# Mutating a nanobody against an archaeal CDC48 N-terminal subdomain

The target is a CDC48 N-terminal subdomain domain-containing protein from a Thermoplasmatota archaeon, and the sequence used may be just one domain of it. The site combines an exposed strand with neighbouring helical segments. The binder is a nanobody, numbered sequentially along its chain rather than by an antibody scheme. All structures and binding effects here are model predictions, and none is an experimental result.

Target sequence: MKEEITLKVKKSPVESGGRVRVNNSIIEDLDMEDGDLIVVSSKNKDVLVSAYSDEMIEEDNISIRVKDRKKLGVEEEDEVEVRKHEKLLNKLL

Starting nanobody: QVQLQESGGGLVQPGGSLRLSCAASGSVSSLESSGWYRQPPGKQREWVATIIRGGTTYYADSVKGRFAISRDNAKNTVYLQMNDLKPEDTAVYYCNAFEDNTYSWGQGTQVTVSS

At the start, CDR3 runs along the target strand. The nanobody's Asn101, Tyr103 and framework Trp105 make main-chain hydrogen bonds with target Leu48, Asp46 and Asn44, respectively. Its Asp100 pairs with target Lys71, its Ser104 with target Lys45, and its Trp47 and Tyr58 rest on target Leu89. Each design is built from, and compared with, the best so far, called the incumbent. Mutations always refer to the nanobody.

## Design 1: S33Y

With S33Y, predicted binding is weaker. Ser33, in CDR1, has no steady target contact, and the tyrosine variant gives no reliable pose. The ring may be too bulky here, but there are no contacts to confirm that. The starting nanobody remains the incumbent.

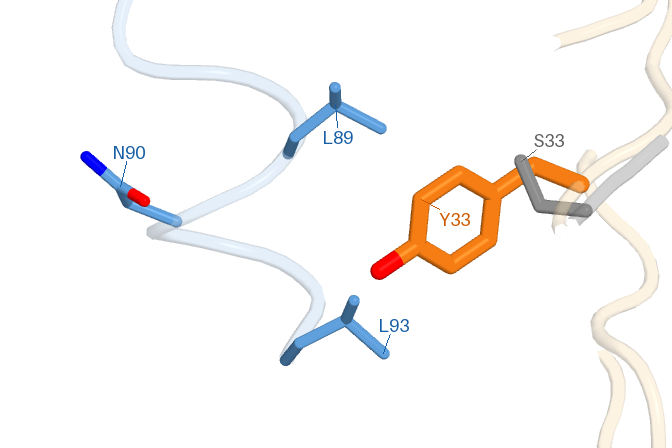
S33Y near target Leu89, Asn90 and Leu93, with the old side chain gray, the new one orange and target residues blue. In every panel, a dashed line is a polar contact in that particular model; only those that persist from model to model count as bonds in the text.

## Design 2: Y58G/Y59R/S104Y

Y58G/Y59R/S104Y ranks worse and is set aside. In CDR2, glycine removes the Tyr58 ring that lay against target Leu89 and Leu92, while Tyr59 had no regular contact. In CDR3, a large aromatic replaces the serine that hydrogen-bonded to target Lys45. The complex cannot be modelled with confidence, and no single mutation can be blamed.

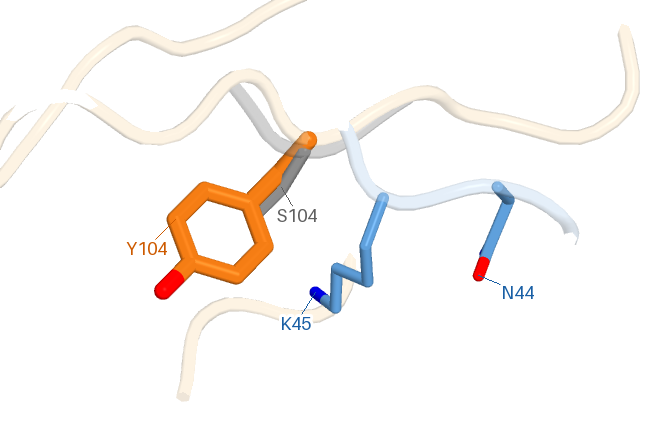
S104Y, laid onto the earlier design's pose, beside target Asn44 and Lys45.

## Design 3: T50I/N101H/Y103L

Computed binding goes down with T50I/N101H/Y103L, and no dependable pose emerges. Thr50 in CDR2 had no steady contact. In CDR3, however, the Asn101 side chain bonded to target Asp68, Lys71 and the Leu48 backbone, and Tyr103 lay against target Asp46. Disturbing those contacts could explain the drop, though the effects are not separated. The incumbent stays.

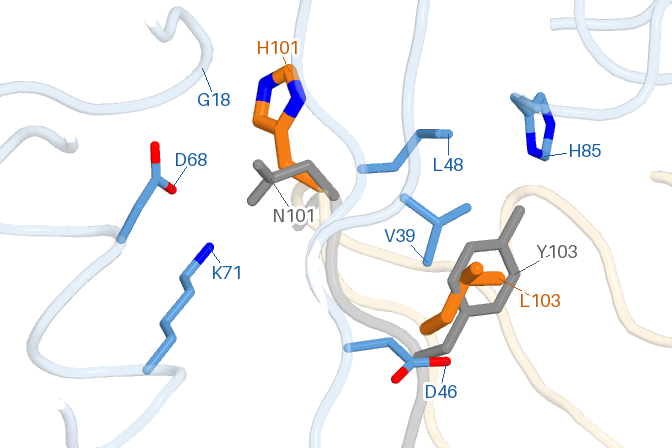
N101H and Y103L with target residues including Asp46, Leu48, Asp68 and Lys71.

## Design 4: S33D

The predicted effect of S33D is negative. An acid replaces a CDR1 serine that had no lasting target contact, and the pose becomes uncertain. Aspartate is much smaller than tyrosine, so bulk alone is unlikely to explain both results at this position. Ser33 is retained.

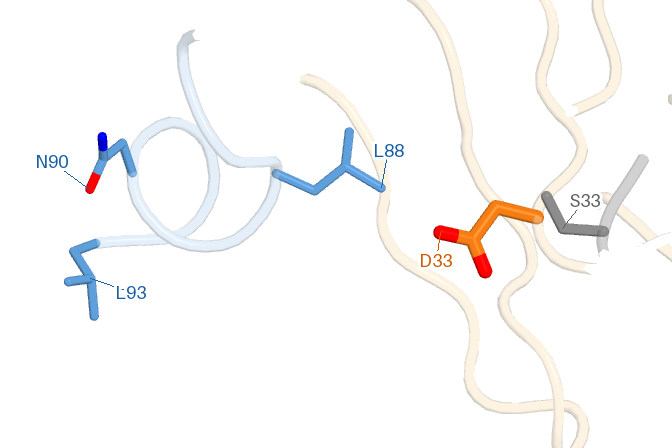
S33D near target Leu88, Asn90 and Leu93.

## Design 5: D100E

With D100E, predicted binding is stronger. This CDR3 residue keeps its salt bridge to target Lys71, although its main-chain hydrogen bond to that lysine disappears. Glutamate carries the same charge one methylene farther out, which may let the ion pair form with less strain. This design becomes the incumbent.

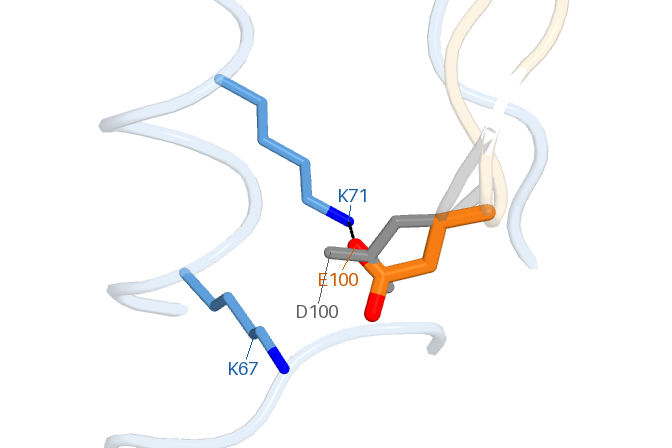
D100E with target Lys67 and Lys71.

## Design 6: S34D/I52W/S104T

S34D/I52W/S104T ranks far better. In CDR2, Ile52 only grazed target Leu93, whereas the broad tryptophan ring packs against it. Thr104 in CDR3 hydrogen-bonds to and rests on target Lys45, as serine did. CDR1 position 34 has no steady contact before or after, and the nanobody's Val2 loses its main-chain bond to target Lys45. The added hydrophobic packing plausibly helps, but this comparison cannot divide the credit. All three mutations carry forward.

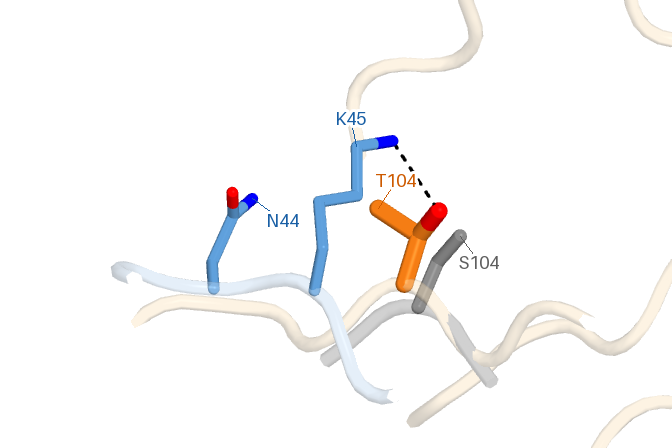
S104T beside target Asn44 and Lys45.

## Design 7: T104S

Computed binding falls sharply with T104S, so threonine stays. This reversion isolates one part of design 6 and shows that Thr104 matters to the prediction. The contacts do not explain why: both residues bond to and pack on target Lys45, and the nanobody's Val2 even regains its bond there. Threonine's branched side chain favors extended backbones and may steady CDR3 against the target strand.

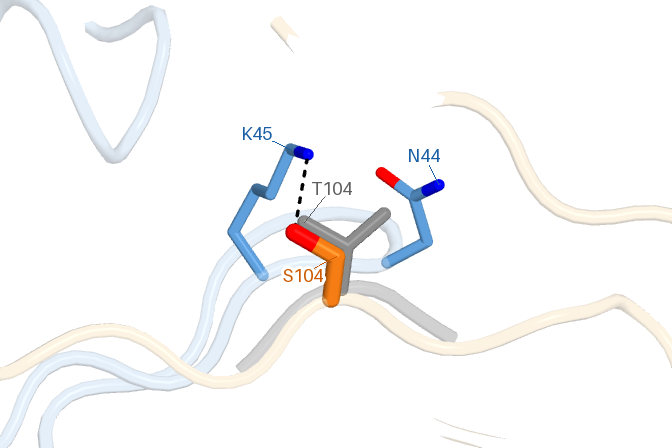
T104S next to target Asn44 and Lys45.

## Design 8: T104K

T104K is expected to be a much weaker binder, and the model cannot place it confidently. The mutation removes the hydroxyl that bonded to target Lys45 and puts a long, flexible, positive side chain by that lysine. Loss of the compact polar partner is a likely cause, perhaps compounded by repulsion. The incumbent is unchanged.

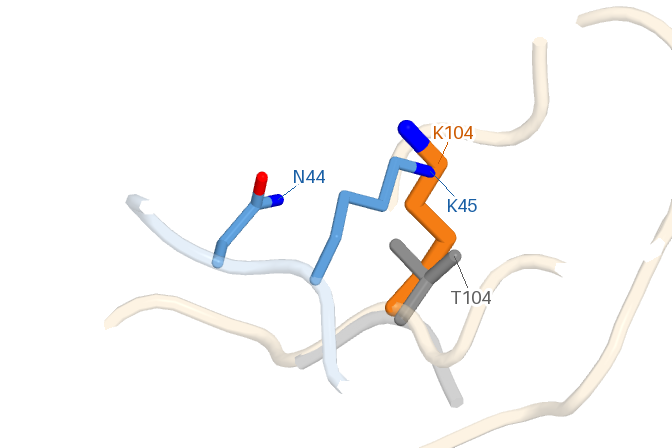
T104K, overlaid on the earlier design's pose, with target Asn44 and Lys45.

## Design 9: S33G/T102S/Y103R

For S33G/T102S/Y103R, the predicted effect is negative. Arg103 in CDR3 keeps the main-chain bond to target Asp46 and adds a salt bridge to it, but loses tyrosine's packing on target Leu48 and sits near the like-charged target Arg83. Position 102 shifts from target Val47 to Lys71, and Gly33 gives up a faint contact with target Leu93. The nanobody's Thr104 and Trp105 also stop packing on target Lys45 and Asn44. The new ion pair apparently cannot offset these combined changes, and none of the mutations is kept.

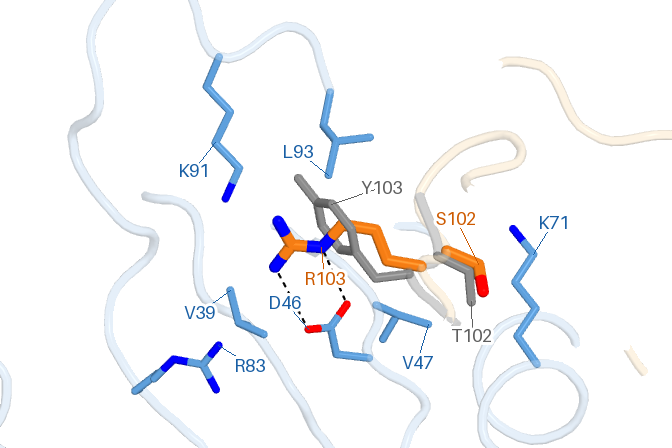
Y103R and T102S with target residues including Asp46, Val47, Lys71 and Arg83.

## Design 10: S33L

S33L ranks far worse and is dropped. The CDR1 serine brushed target Leu93, but leucine finds no steady contact, although the nanobody's Tyr58 gains packing on target Leu92. The contacts do not account for so large a loss. With aromatic, acidic and aliphatic substitutions each unfavorable alone, this position seems to prefer a small, neutral, polar residue.

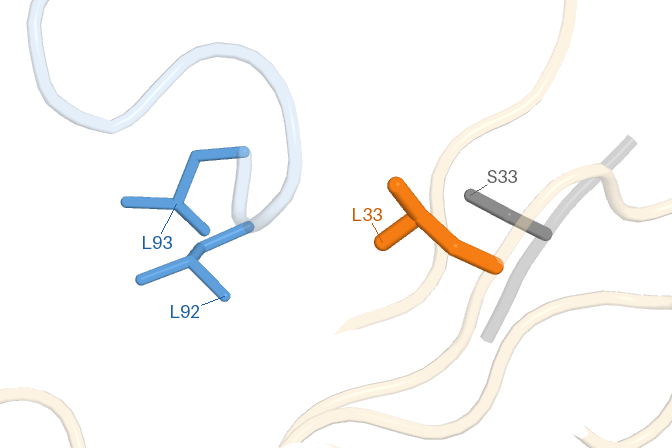
S33L near target Leu92 and Leu93.

## Design 11: F98S/N101A/Y103F

Predicted binding is much weaker with F98S/N101A/Y103F, all in CDR3, and there is no trustworthy pose. Alanine cannot reproduce Asn101's side-chain bonds to target Asp68, Lys71 and the Leu48 backbone. Phe98 had no steady target contact, and position 103, which packed on target Asp46, Leu48 and Leu93, loses only a hydroxyl. N101A is a reasonable suspect, but it is not isolated. Design 6 remains the incumbent.

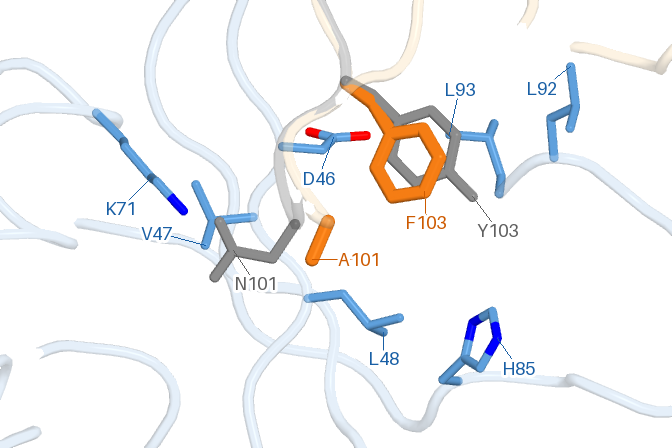
Y103F and N101A with target residues including Asp46, Leu48, Lys71 and Leu93.

## Design 12: N96I/Y103F/T104S

Computed binding goes up with N96I/Y103F/T104S. At the base of CDR3, Ile96 packs on target Leu92, where asparagine had no steady contact. Phe103 keeps its bond and packing with target Asp46, leaves Leu48, and now touches target Leu89 and Leu92 as well as Leu93. Ser104 retains threonine's contacts with target Lys45.

Elsewhere in the nanobody, Ser33 and Tyr37 gain hydrogen bonds to the backbone of target Leu92 and Leu88, respectively, and Val2 takes over from Gln1 in bonding to target Lys45. Since T104S alone was unfavorable, the gain probably comes from one or both of the other mutations, which offer the leucines a more nonpolar surface. All three enter the new incumbent.

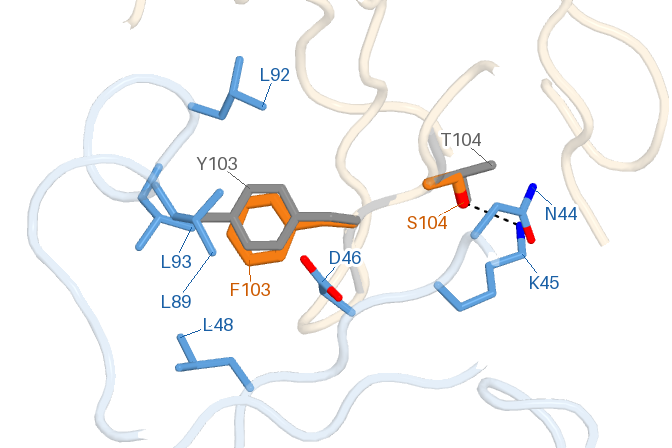
Y103F and T104S with target residues including Lys45, Asp46, Leu89, Leu92 and Leu93.

## Design 13: N101F

N101F is expected to be a weaker binder. Phenylalanine preserves this CDR3 position's main-chain bond and packing with target Leu48, but cannot make the amide's bonds to target Asp68, Lys71 and the Leu48 backbone. The nanobody's Glu100 also trades its salt bridge with target Lys71 for a main-chain hydrogen bond. This spot appears to need a side chain that both donates and accepts hydrogen bonds, and Asn101 stays.

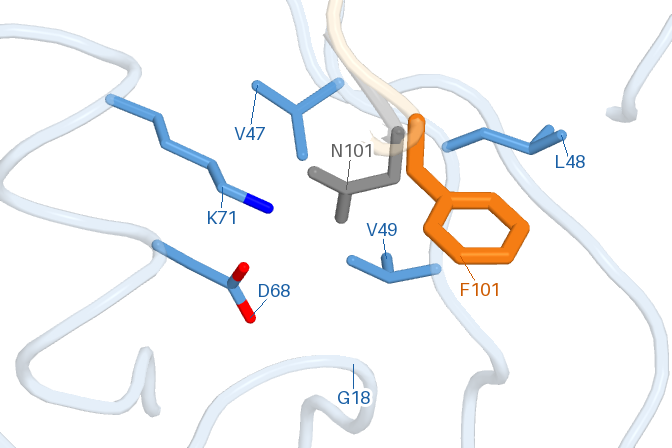
N101F with target residues including Leu48, Asp68 and Lys71.

## Design 14: F103L

With F103L, computed binding goes down steeply. The CDR3 main-chain bond to target Asp46 survives, but the packing on target Asp46, Leu89, Leu92 and Leu93 is gone. The nanobody's Tyr37 also lets go of target Leu88, and its Trp52 of target Leu92. Hydrophobicity alone seems insufficient: a broad ring is probably needed to span the strand and the leucines. Phe103 is kept.

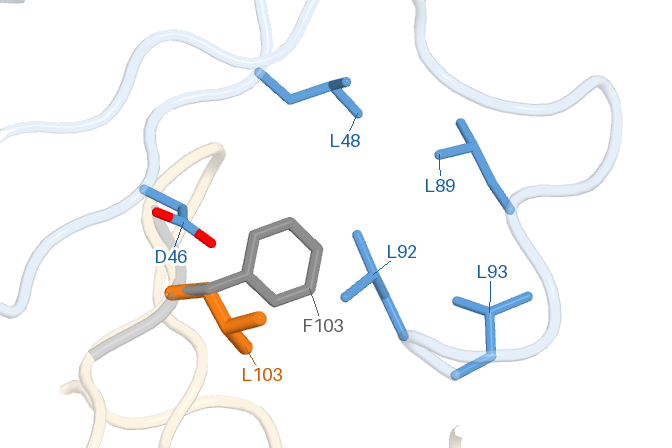
F103L with target Asp46, Leu48, Leu89, Leu92 and Leu93.

## Design 15: S104T

S104T ranks better and becomes the incumbent. The CDR3 residue's hydrogen bond and packing with target Lys45 are unchanged, while the nanobody's Gln1 regains a bond to that lysine. Threonine now beats serine in two backgrounds, consistent with its extra methyl group helping to hold the local strand geometry.

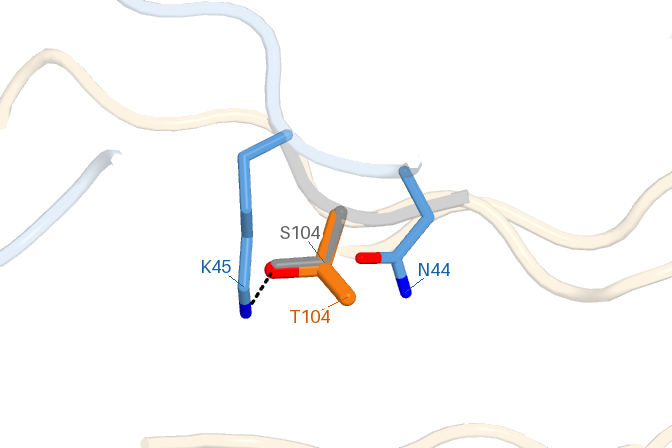
S104T alongside target Asn44 and Lys45.

## Design 16: F98V

The predicted effect of F98V is negative. In the incumbent, Phe98 of CDR3 packs on target Leu93. The shorter valine touches target Leu92 instead, and the nanobody's Thr102 loses its packing on target Val47. The ring may both cover Leu93 and support the loop's shape, and it is retained.

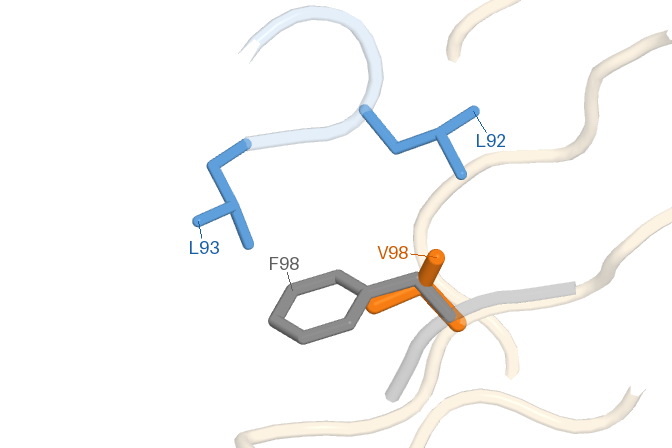
F98V with target Leu92 and Leu93.

## Design 17: T104F

T104F is expected to bind much more weakly. Phenylalanine still lies against target Lys45 but has no hydroxyl to bond with it, and the nanobody's Gln1 and Val2 lose their bonds to that lysine too. The ring probably disrupts a small polar cluster between CDR3 and the nanobody's N-terminus. Thr104 stays.

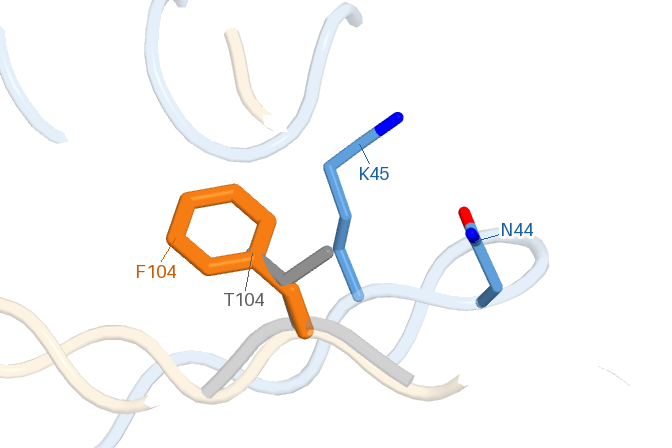
T104F beside target Asn44 and Lys45.

## Design 18: T50N

With T50N, predicted binding is far weaker. Thr50 in CDR2 hydrogen-bonds to the backbone of target Lys91 and packs on target Leu92, whereas asparagine only skims Lys91. The nanobody's Gln1, Ser33 and Tyr37 also lose their bonds to the target backbone at Lys70, Leu92 and Leu88, respectively. Threonine's closely spaced hydroxyl and methyl seem to fit here in a way the longer amide cannot. The incumbent stands.

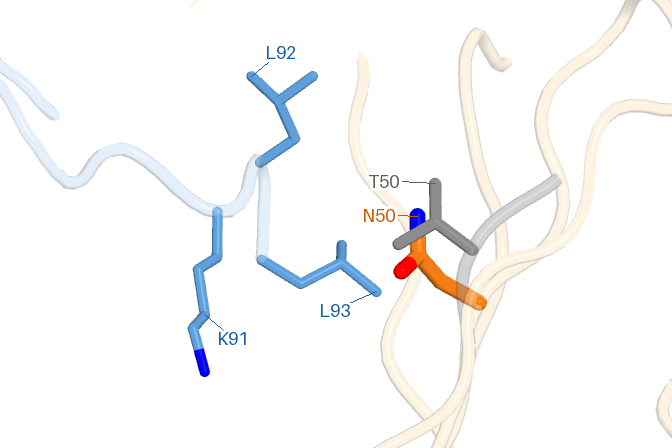
T50N with target Lys91, Leu92 and Leu93.

## Design 19: G35L

G35L ranks far worse and is not carried forward. At this CDR1 position, leucine makes only the same marginal contact with target Leu92 as glycine. Meanwhile the nanobody's Gln1, Val2 and Ser33 lose hydrogen bonds to target Lys70, Lys45 and Leu92, respectively. The added bulk may crowd neighbouring side chains and shift the fit.

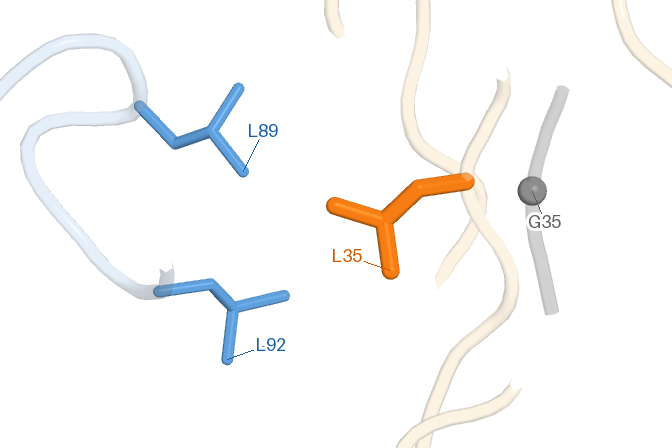
G35L near target Leu89 and Leu92.

## What this target wants from a binder

The best overall is design 15, which carries S34D/I52W/N96I/D100E/Y103F/S104T. It ranks far better than the start, and its interface is predicted with confidence.

Its sequence: QVQLQESGGGLVQPGGSLRLSCAASGSVSSLESDGWYRQPPGKQREWVATIWRGGTTYYADSVKGRFAISRDNAKNTVYLQMNDLKPEDTAVYYCIAFEENTFTWGQGTQVTVSS

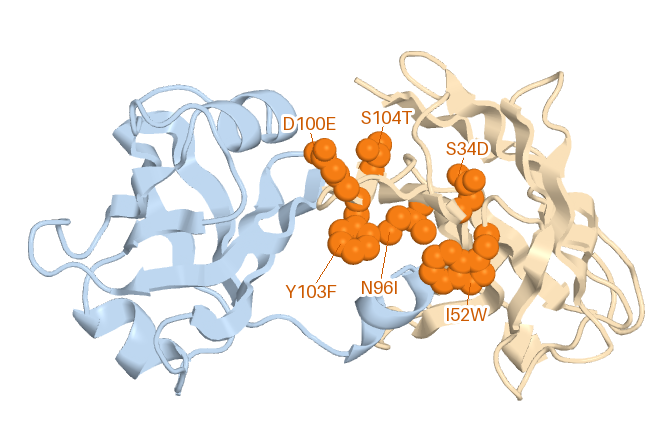
The whole final complex, with the target pale blue, the nanobody pale orange and side chains that differ from the start as orange spheres.

The predictions favor a binder that pairs its main chain with target Asn44, Asp46 and Leu48, here through Trp105, Phe103 and Asn101. Along that stretch they favor specific polar side chains: Glu100 for target Lys67 and Lys71, Asn101 for target Asp68 and Lys71, and Thr104 for target Lys45.

They also favor nonpolar cover for target Leu88, Leu89, Leu92 and Leu93. The nanobody's Phe103 is central, with support from Phe98, Trp52, Ile96 and Tyr37, although the benefits of I52W and N96I are never tested alone, nor is that of S34D. Around this patch, the hydroxyls of its Ser33, Tyr37 and Thr50 bond to the target backbone.

In the nanobody, the predictions argue against larger residues at 33 and 35, aliphatic replacements for the rings at 98 and 103, asparagine at 50, an aromatic at 101, and a bulky or positive side chain at 104.